# Mutating a nanobody against a DUF2383 domain-containing protein

The target is a bacterial DUF2383 domain-containing protein, or possibly one domain of it: MAPQHSTSADDALHEQRILGRLLSLYEEQHGVYRQVLDLSHRQGETVRNGGTMSQVRRILEEKKRCLDLVARLELTERDAKQAWERGRAGWSVAGKARLHRTLAEVTDLIEEVLACEEQNDLELIARTQVV

The binder starts as this 116-residue nanobody: QVQLQESGGGLVQAGGSLRLSCVASGRSLSKNAMVWFRQAPGKERKFVAAIKNRGTLYAESVKGRFTISRDNAKNTVHLQMNSLKPEDTAVYYCHSVNLKEGEDYWGKGTQVTVSS

Predicted complex (target, then binder):
């Protein structure tokens, strides 16, 4: 026998609380990663347009603040992530699908950030003076 | 101990082609950027091309003529040089870098000489 035989309404409320918390945290992460992507594009433009290292440094500092915020969000959501994984077999198909779509959106954005960051790194390496 | 070894240099007439190779030993450098620099006599060492996981970058003076590639299984990076000009004459150095980890390795160089 499954360990829980709560009512359908109780199961839906439990799922909604955990899912709602995760979706809210992932939405916030998405917003922060969008800021990182915008900053990463601005860094590349600044370097290509002959900008100063001071201008680049300010962008890097803002990116660091964004990434620190993401790290804090991930710590905040740890318990909700664990609770979701523990009950995964019992969650609704719609709930699983909604979380999967949200995670895919965040993952896609992170890949865009990584690609832009890699290009920025190559451009910095190319401008290194070597004697 | 990581070591980089370039090969494939030599003497070629203008308009010709050469293919440089750089083989890394010691450990995999698949996470590093792999870079070609060149140094003409009496000049500063200058960037030629770079490759990492998601893309490449070329100096404007070689764009369209040179192609960088890598084979991670063989821990090797290549530079295909076409339509060579006398101003491409230089020692070509292989360089491996990971900016995040502070890794920085250089090969000993291979001479490319392009005659008129």
């Amino acid at each position: 026998m499954a360990p829980q035989h709560s009512t359908s309404a109780d199961d839906a409320l439990h799922e909604q609380r955990i899912l709602g918390r995760l979706l809210s945290l992932y939405e916030e992460q998405h917003g922060v990663y969008r800021q990182v992507l915008d900053l990463s594009h601005r860094q590349g433009e600044t370097v290509r347009n002959g900008g100063t290292m001071s201008q680049v440094r300010r962008i890097l500092e803002e990116k660091k603040r964004c990434l620190d915020l993401v790290a804090r969000l991930e710590l905040t959501e740890r318990d909700a992530k664990q609770a979701w994984e523990r009950g995964r077999a019992g969650w609704s198909v719609a709930g699983k699908a909604r979380l999967h779509r949200t995670l895919a959106e965040v993952t896609d954005l992170i890949e865009e950030v990584l690609a832009c960051e890699e290009q920025n790194d190559l451009e910095l390496i190319a401008r290194t003076q070597v004697v | 101990q990581v070591q980089l070894q370039e090969s494939g240099g030599g003497l070629v007439q203008a308009g010709g082609s050469l293919r440089l190779s750089c083989v890394a030993s010691g450990r995999s450098l698949s996470k590093n950027a792999m870079v070609w620099f060149r140094q003409a006599p009496g000049k500063e060492r200058k960037f030629v091309a770079a490759i990492k996981n998601r893309g490449t970058l070329y100096a404007e003076s070689v764009k369209g003529r040179f192609t960088i590639s890598r084979d991670n299984a063989k821990n090797t990076v290549h530079l295909q040089m076409n339509s060579l000009k006398p101003e491409d004459t230089a020692v070509y150095y292989c360089h491996s870098v990971n900016l995040k980890e502070g890794e920085d390795y250089w090969g000993k160089g291979t001479q490319v000489t392009v005659s008129s």

All structures and binding outcomes here are computed predictions, not measurements. Residues are numbered sequentially along each chain, without an antibody numbering scheme.

The site lies at the target's C-terminal end, along a helix and the loop that follows it. The helix mixes acidic residues (Glu111, Glu118, Asp121, Glu123) and polar Gln119 with nonpolar ones (Leu114, Ala115, Leu122, Leu124, Ile125, Ala126). The loop adds Gln129, Val130 and Val131. Throughout, residues numbered 111 or above are the target's, and lower numbers are the binder's.

In the starting model, the binder's CDR2 loop gathers around Glu118, with Arg54 forming salt bridges to both Glu111 and Glu118. Leu57 rests on Leu122 and Glu123. Val35 of CDR1 joins Val97 and Leu99 of CDR3 against Ile125. From the framework, Phe47 meets Ala126, while Phe37, Arg45 and Trp106 meet Val130.

Each step mutates the template, meaning the best design so far, and is compared with it.

## Step 1: Asn53→Asp and Leu99→Gly

With Asn53→Asp in CDR2 and Leu99→Gly in CDR3, predicted binding is reduced. Position 53 loses its backbone hydrogen bond to the target's Glu118 and brings a negative charge close to it. Glycine has no side chain to replace leucine's packing against Asp121 and Ile125. Arg54 also leaves Ala115, and Trp106 leaves Val130. This step alone cannot separate the two mutations, and neither is kept.

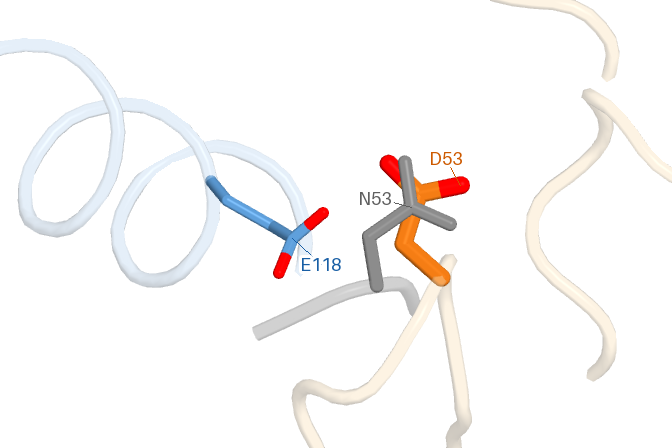
Asn53→Asp beside target Glu118, with the old side chain in gray, the new one in orange and the target in blue. These views use one predicted model apiece and draw its polar contacts as dashes; the text counts only contacts that most of the models share.

## Step 2: Leu99→Phe

Leu99→Phe makes the modelled interface deteriorate. Leucine lies against the target's Asp121 and Ile125, but the mutant cannot be placed reliably on the target, so there are no new contacts to explain the loss. The starting design remains the template.

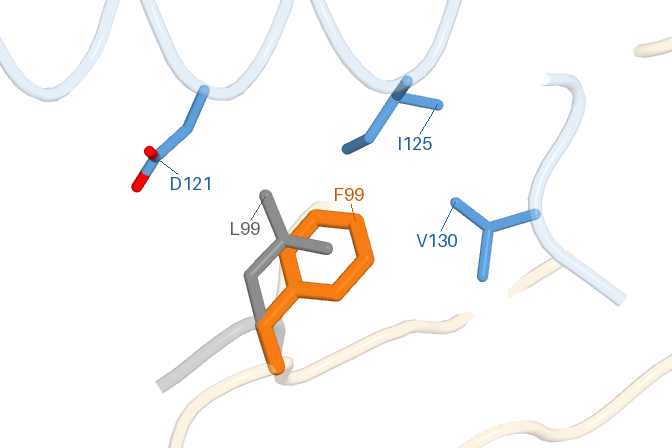
Leu99→Phe with target Asp121, Ile125 and Val130.

## Step 3: Asn53→Asp

On its own, Asn53→Asp leaves predicted binding about the same. Aspartate keeps the backbone hydrogen bond to the target's Glu118, and the nearby like charge appears tolerable. This suggests that the loss in step 1 comes from Leu99→Gly or from the combination. Asn53 stays.

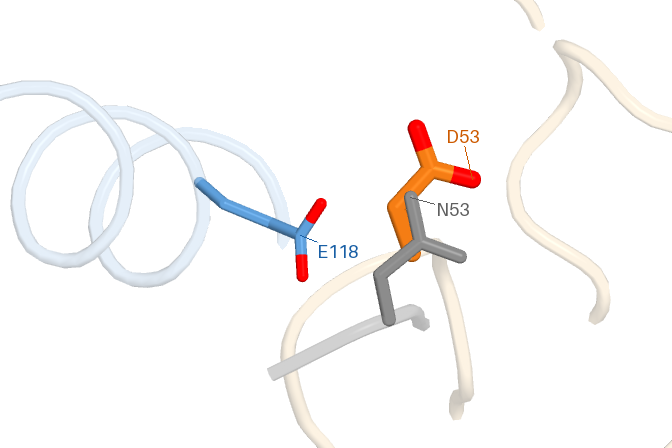
Asn53→Asp next to target Glu118.

## Step 4: Val35→Leu

Val35→Leu, in CDR1, makes little difference to the modelled interface. Both aliphatic side chains touch the target's Ile125. In the framework, Phe37 gains contact with Gln129 as Trp106 loses Val130. The extra carbon brings no clear benefit and is not carried forward.

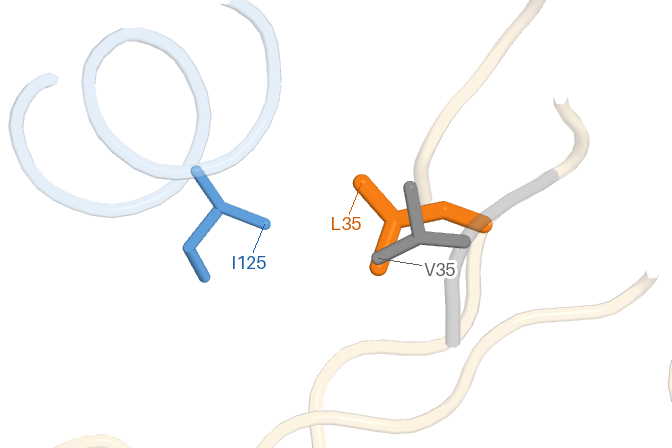
Val35→Leu and the target's Ile125.

## Step 5: Gly55→Ala

Predicted binding is improved by Gly55→Ala in CDR2. Glycine offers the target's Glu118 a backbone hydrogen bond, whereas alanine packs against it. The surrounding loop adjusts: Ala50 and Lys52 now reach Leu122, and Asn53 exchanges its backbone hydrogen bond to Glu118 for another hydrogen bond to the same residue.

Arg54 gives up its Glu111 salt bridge and its Leu114 contact, so the added packing around Glu118 and Leu122 presumably outweighs those losses. Alanine may also make the loop less flexible. This design becomes the template.

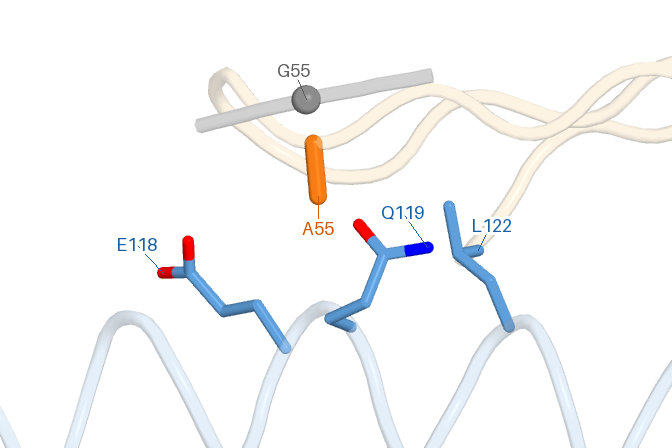
Gly55→Ala with target Glu118, Gln119 and Leu122.

## Step 6: Val35→Lys and Leu57→Gln

When Val35→Lys in CDR1 is paired with Leu57→Gln in CDR2, the modelled interface deteriorates sharply. In the template, Val35 only grazes the target's Ile125, while Leu57 lies on Leu122 and Glu123. The mutant yields no dependable model of the complex. Placing charged and polar groups against hydrophobic side chains is a plausible cost, but neither mutation can be singled out. Both are dropped.

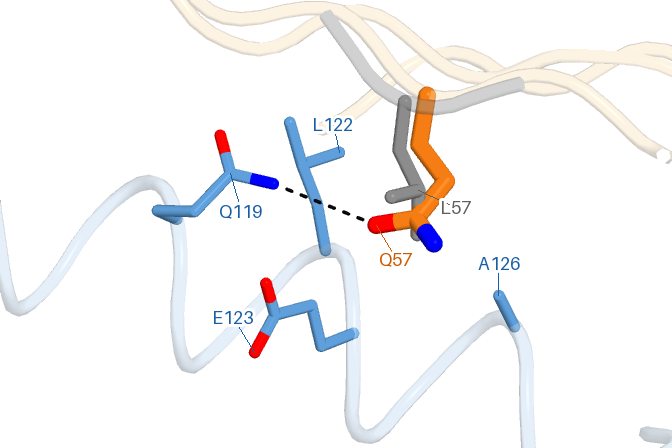
Leu57→Gln with target Gln119, Leu122, Glu123 and Ala126.

## Step 7: His95→Lys and Leu99→Ile

The CDR3 pair His95→Lys and Leu99→Ile leaves predicted binding essentially unchanged. His95 has no consistent partner, whereas the longer lysine forms a hydrogen bond to the target's Gln129. Isoleucine covers Asp121 and Ile125 as its isomer leucine does. An added hydrogen bond therefore need not mean a better design, and the template stands.

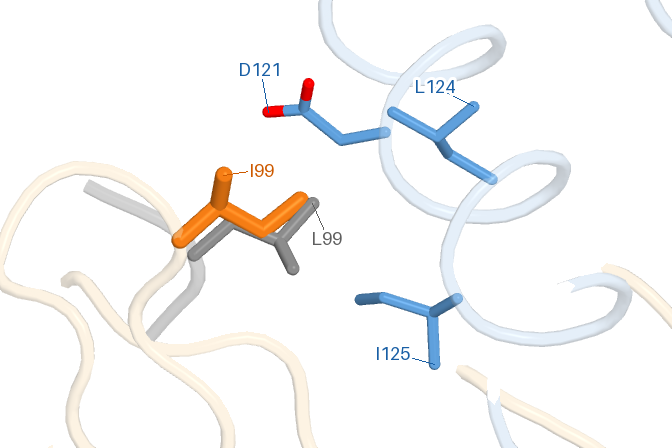
Leu99→Ile with target Asp121, Leu124 and Ile125.

## Step 8: Ile51→Asp and Leu99→Gly

Combining Ile51→Asp in CDR2 with Leu99→Gly reduces predicted binding. Position 51 makes only marginal contact with the target's Leu122, before and after. Gly99 again forfeits the packing on Asp121 and Ile125. The parallel with step 1 suggests that position 99 needs a side chain, though a charge at position 51 may carry its own cost. Neither mutation is retained.

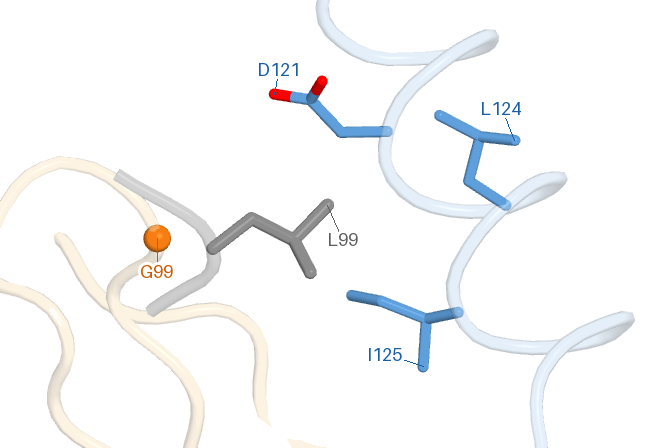
Leu99→Gly with target Asp121, Leu124 and Ile125.

## Step 9: Arg54→Val and Leu57→Met

After Arg54→Val and Leu57→Met, both in CDR2, predicted binding is greatly reduced. The contacts explain little of this. Arg54 only brushes the target's Glu118 in this template, as does valine, and methionine keeps leucine's contacts with Leu122 and Glu123 while adding Ala126. Losing a positive charge beside an acidic helix is one possible cause. The template is unaltered.

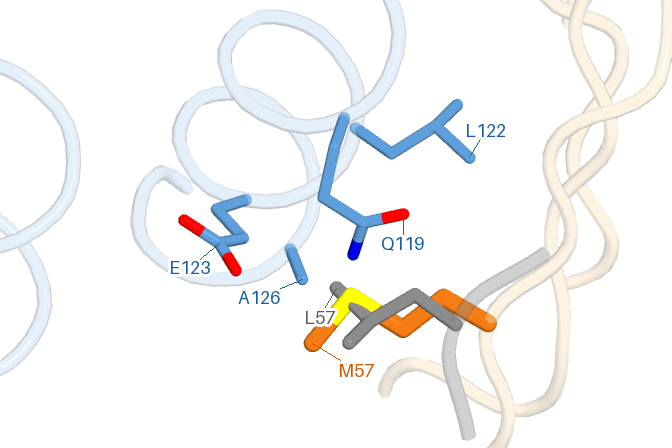
Leu57→Met with target Gln119, Leu122, Glu123 and Ala126.

## Step 10: Asn53→Pro and Thr56→Ile

With Asn53→Pro and Thr56→Ile in CDR2, the modelled interface improves. Proline loses asparagine's hydrogen bond to the target's Glu118 but still packs against it. Isoleucine, like threonine, hardly reaches Gln119 and Leu122. The new contacts appear at Arg54, which recovers its salt bridge to Glu111 and lies along Leu114 and Ala115.

Proline restricts the backbone and may hold the loop in a shape that presents the arginine well, although this step does not isolate it from Ile56. Both mutations join Ala55 in the new template.

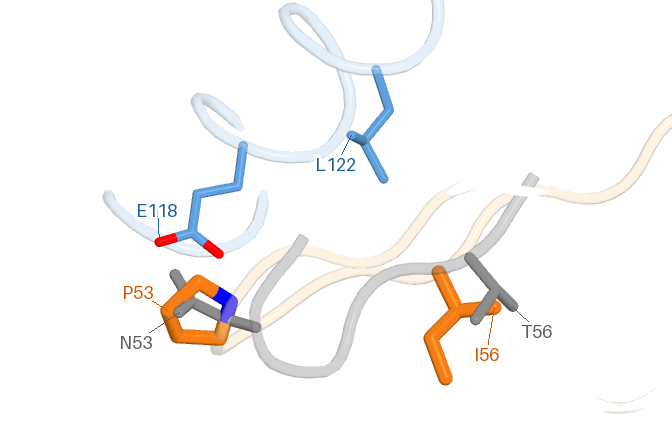
Asn53→Pro and Thr56→Ile with target Glu118 and Leu122.

## Step 11: Arg54→Gly and Leu99→Arg

Arg54→Gly together with Leu99→Arg reduces predicted binding steeply. Gly54 keeps just a faint touch on the target's Glu118, losing both salt bridges, the backbone hydrogen bond and the packing along the helix. Arg99 forms a salt bridge with Asp121 and lies against Leu124 and Ile125, but this does not rescue the design. The pair is discarded.

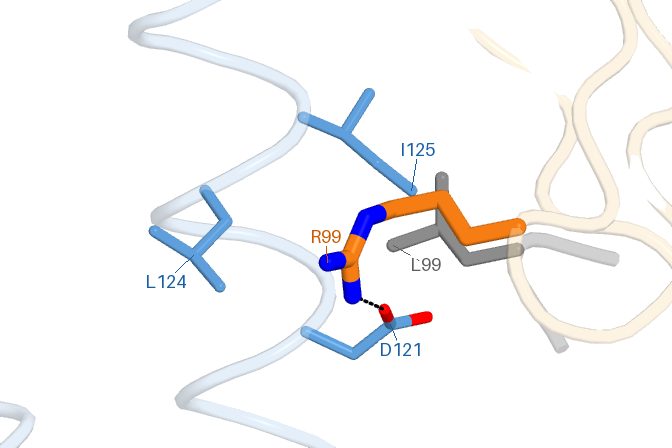
Leu99→Arg with target Asp121, Leu124 and Ile125.

## Step 12: Arg54→Gly

With Arg54→Gly alone, the modelled interface deteriorates severely, enough to account for step 11. Arginine seems to suit this spot in two ways: its charged tip pairs with the target's Glu111 and Glu118, and its long side chain covers Leu114 and Ala115. Glycine can do neither.

As in step 11, Lys52 gains a salt bridge to Glu118, Ala55 trades Gln119 for Leu122, and Pro53 slips off Glu118. The lysine is apparently no substitute, and Arg54 stays.

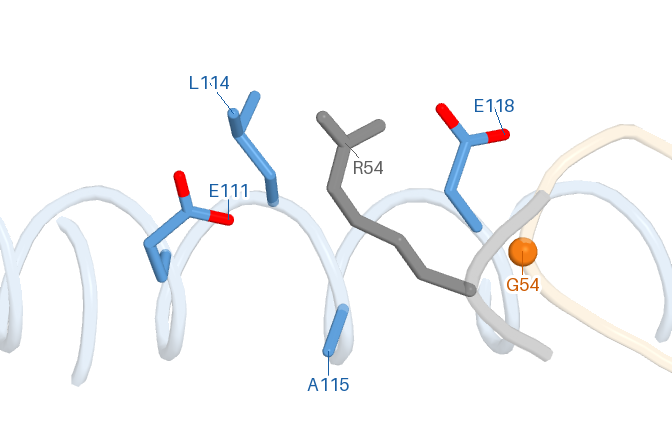
Arg54→Gly with target Glu111, Leu114, Ala115 and Glu118.

## Step 13: Ala33→Phe

Predicted binding is much reduced by Ala33→Phe in CDR1. Alanine scarcely reaches the target's Leu122 and Ile125, while phenylalanine packs against both, and Ala55 gains a backbone hydrogen bond to Glu118. However, Val97 loses Ile125 and Leu99 loses Asp121. The ring probably makes room for itself by pushing CDR3 aside. The template keeps Ala33.

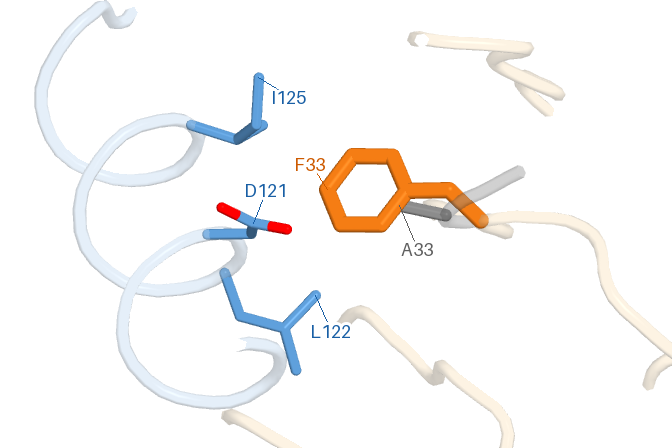
Ala33→Phe with target Asp121, Leu122 and Ile125.

## Step 14: Pro53→Gly and Leu99→Phe

The modelled interface deteriorates under Pro53→Gly and Leu99→Phe. Phe99 keeps the target's Asp121 and Ile125 and adds Leu124, and Val35 closes on Ile125. In CDR2, though, Gly53 nearly loses touch with Glu118, and Arg54 lets go of Glu111, Leu114 and Ala115, the very contacts gained in step 10. Neither mutation is adopted.

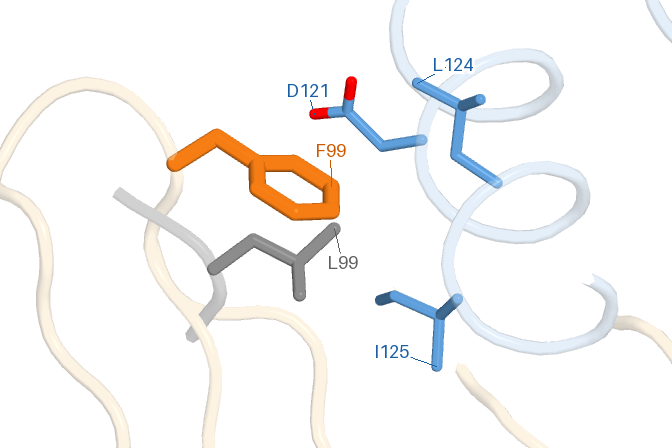
Leu99→Phe with target Asp121, Leu124 and Ile125.

## Step 15: Pro53→Gly

By itself, Pro53→Gly also reduces predicted binding. Proline's packing on the target's Glu118 dwindles, and Arg54 stops packing on Leu114, Ala115 and Glu118, although Val35 gains Ile125. Since Ile56 is still present, the residue at position 53 matters in its own right, plausibly because flexible glycine supports the neighboring arginine less well. Pro53 is retained.

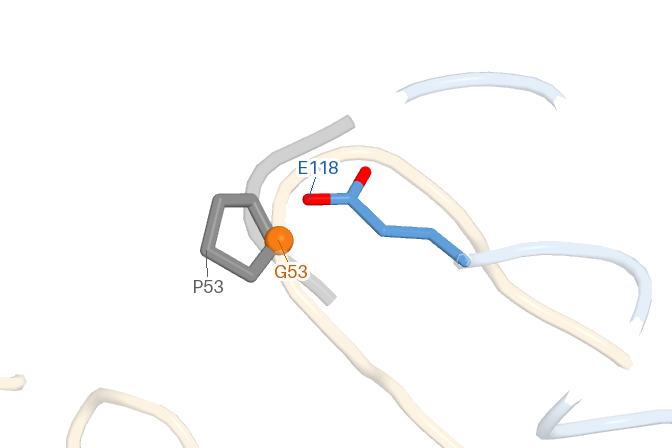
Pro53→Gly beside target Glu118.

## Step 16: Leu99→Phe

On the current template, Leu99→Phe leaves predicted binding much as it is. The ring covers the target's Asp121 and Ile125 as leucine does, and Val35 gains contact with Ile125. This points to Pro53→Gly as the cause of the loss in step 14. The contrast with step 2 suggests that a mutation's effect depends on the rest of the binder, here the altered CDR2. Leu99 remains.

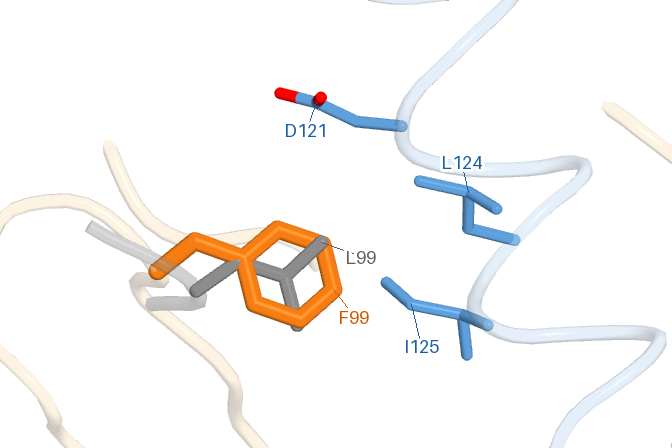
Leu99→Phe alongside target Asp121, Leu124 and Ile125.

## Step 17: Ile51→Val

The modelled interface holds roughly steady with Ile51→Val. Either side chain only skims the target's Leu122, so trimming one carbon while staying hydrophobic probably disturbs little. The template keeps Ile51.

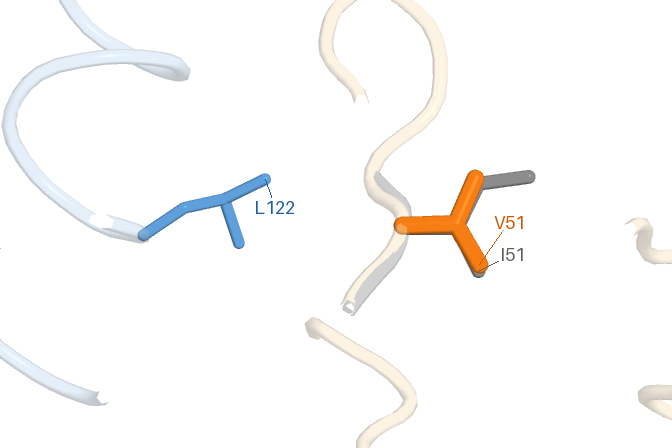
Ile51→Val and the target's Leu122.

## Step 18: Pro53→Phe and Leu57→Pro

Pro53→Phe with Leu57→Pro strongly reduces predicted binding. In the template, Pro53 meets the target's Glu118, and Leu57 meets Leu122 and Glu123. The mutant's placement is too uncertain for its contacts to be read. Removing one proline and introducing another could distort CDR2, but this is conjecture. Both mutations are set aside.

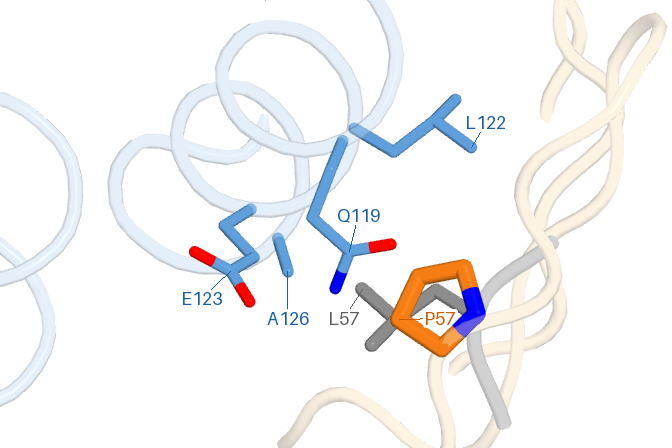
Leu57→Pro with target Gln119, Leu122, Glu123 and Ala126.

## The resulting design: Asn53→Pro, Gly55→Ala and Thr56→Ile

The best design overall is the template from step 10: QVQLQESGGGLVQAGGSLRLSCVASGRSLSKNAMVWFRQAPGKERKFVAAIKPRAILYAESVKGRFTISRDNAKNTVHLQMNSLKPEDTAVYYCHSVNLKEGEDYWGKGTQVTVSS

Its three mutations all lie in CDR2. Predicted binding is greatly improved over the starting nanobody, and the interface is modelled with moderate confidence.

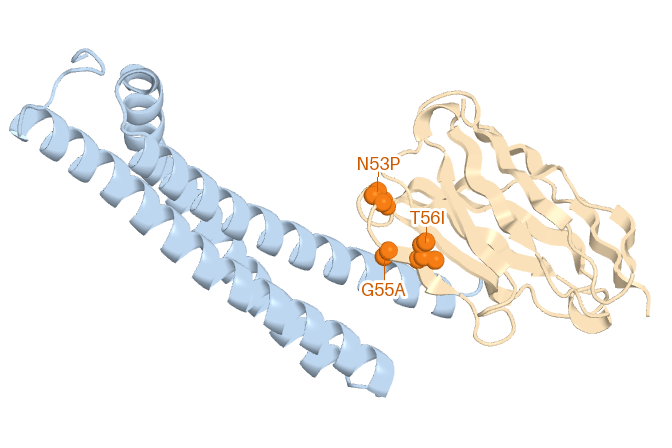
The whole final complex, with the target in pale blue, the binder in pale orange, and the side chains of Pro53, Ala55 and Ile56 as orange spheres.

## What this target wants from a binder

The predictions favor a CDR2 that holds a long, positively charged side chain against the acidic helix. Arg54 fills that role, pairing with the target's Glu111 and Glu118 and covering Leu114 and Ala115. Its favored neighbors are compact and less flexible than glycine: Pro53 on Glu118, and Ala55 on Glu118 and Gln119. Lys52 adds a salt bridge to Asp121. Ile56 accompanies the proline, but its own contribution is unknown.

Further along the target, the models favor nonpolar cover: Ala50 and Leu57 on Leu122, Val97 and Leu99 on Ile125, Phe47 on Ala126, and Trp106 on Val130. Position 99 appears to want a sizeable side chain. Leucine serves, and isoleucine and phenylalanine are tolerated in some templates. Conservative changes at positions 35 and 51 make little difference.

The predictions disfavor removing Arg54, putting glycine at position 53, and placing a bulky ring at position 33. Glycine at 99, charges at 35 or 51, and replacements for Leu57 are also suspect, though they appear only in paired mutations. A new contact is best judged by whether Arg54 and the CDR3 packing stay in place around it.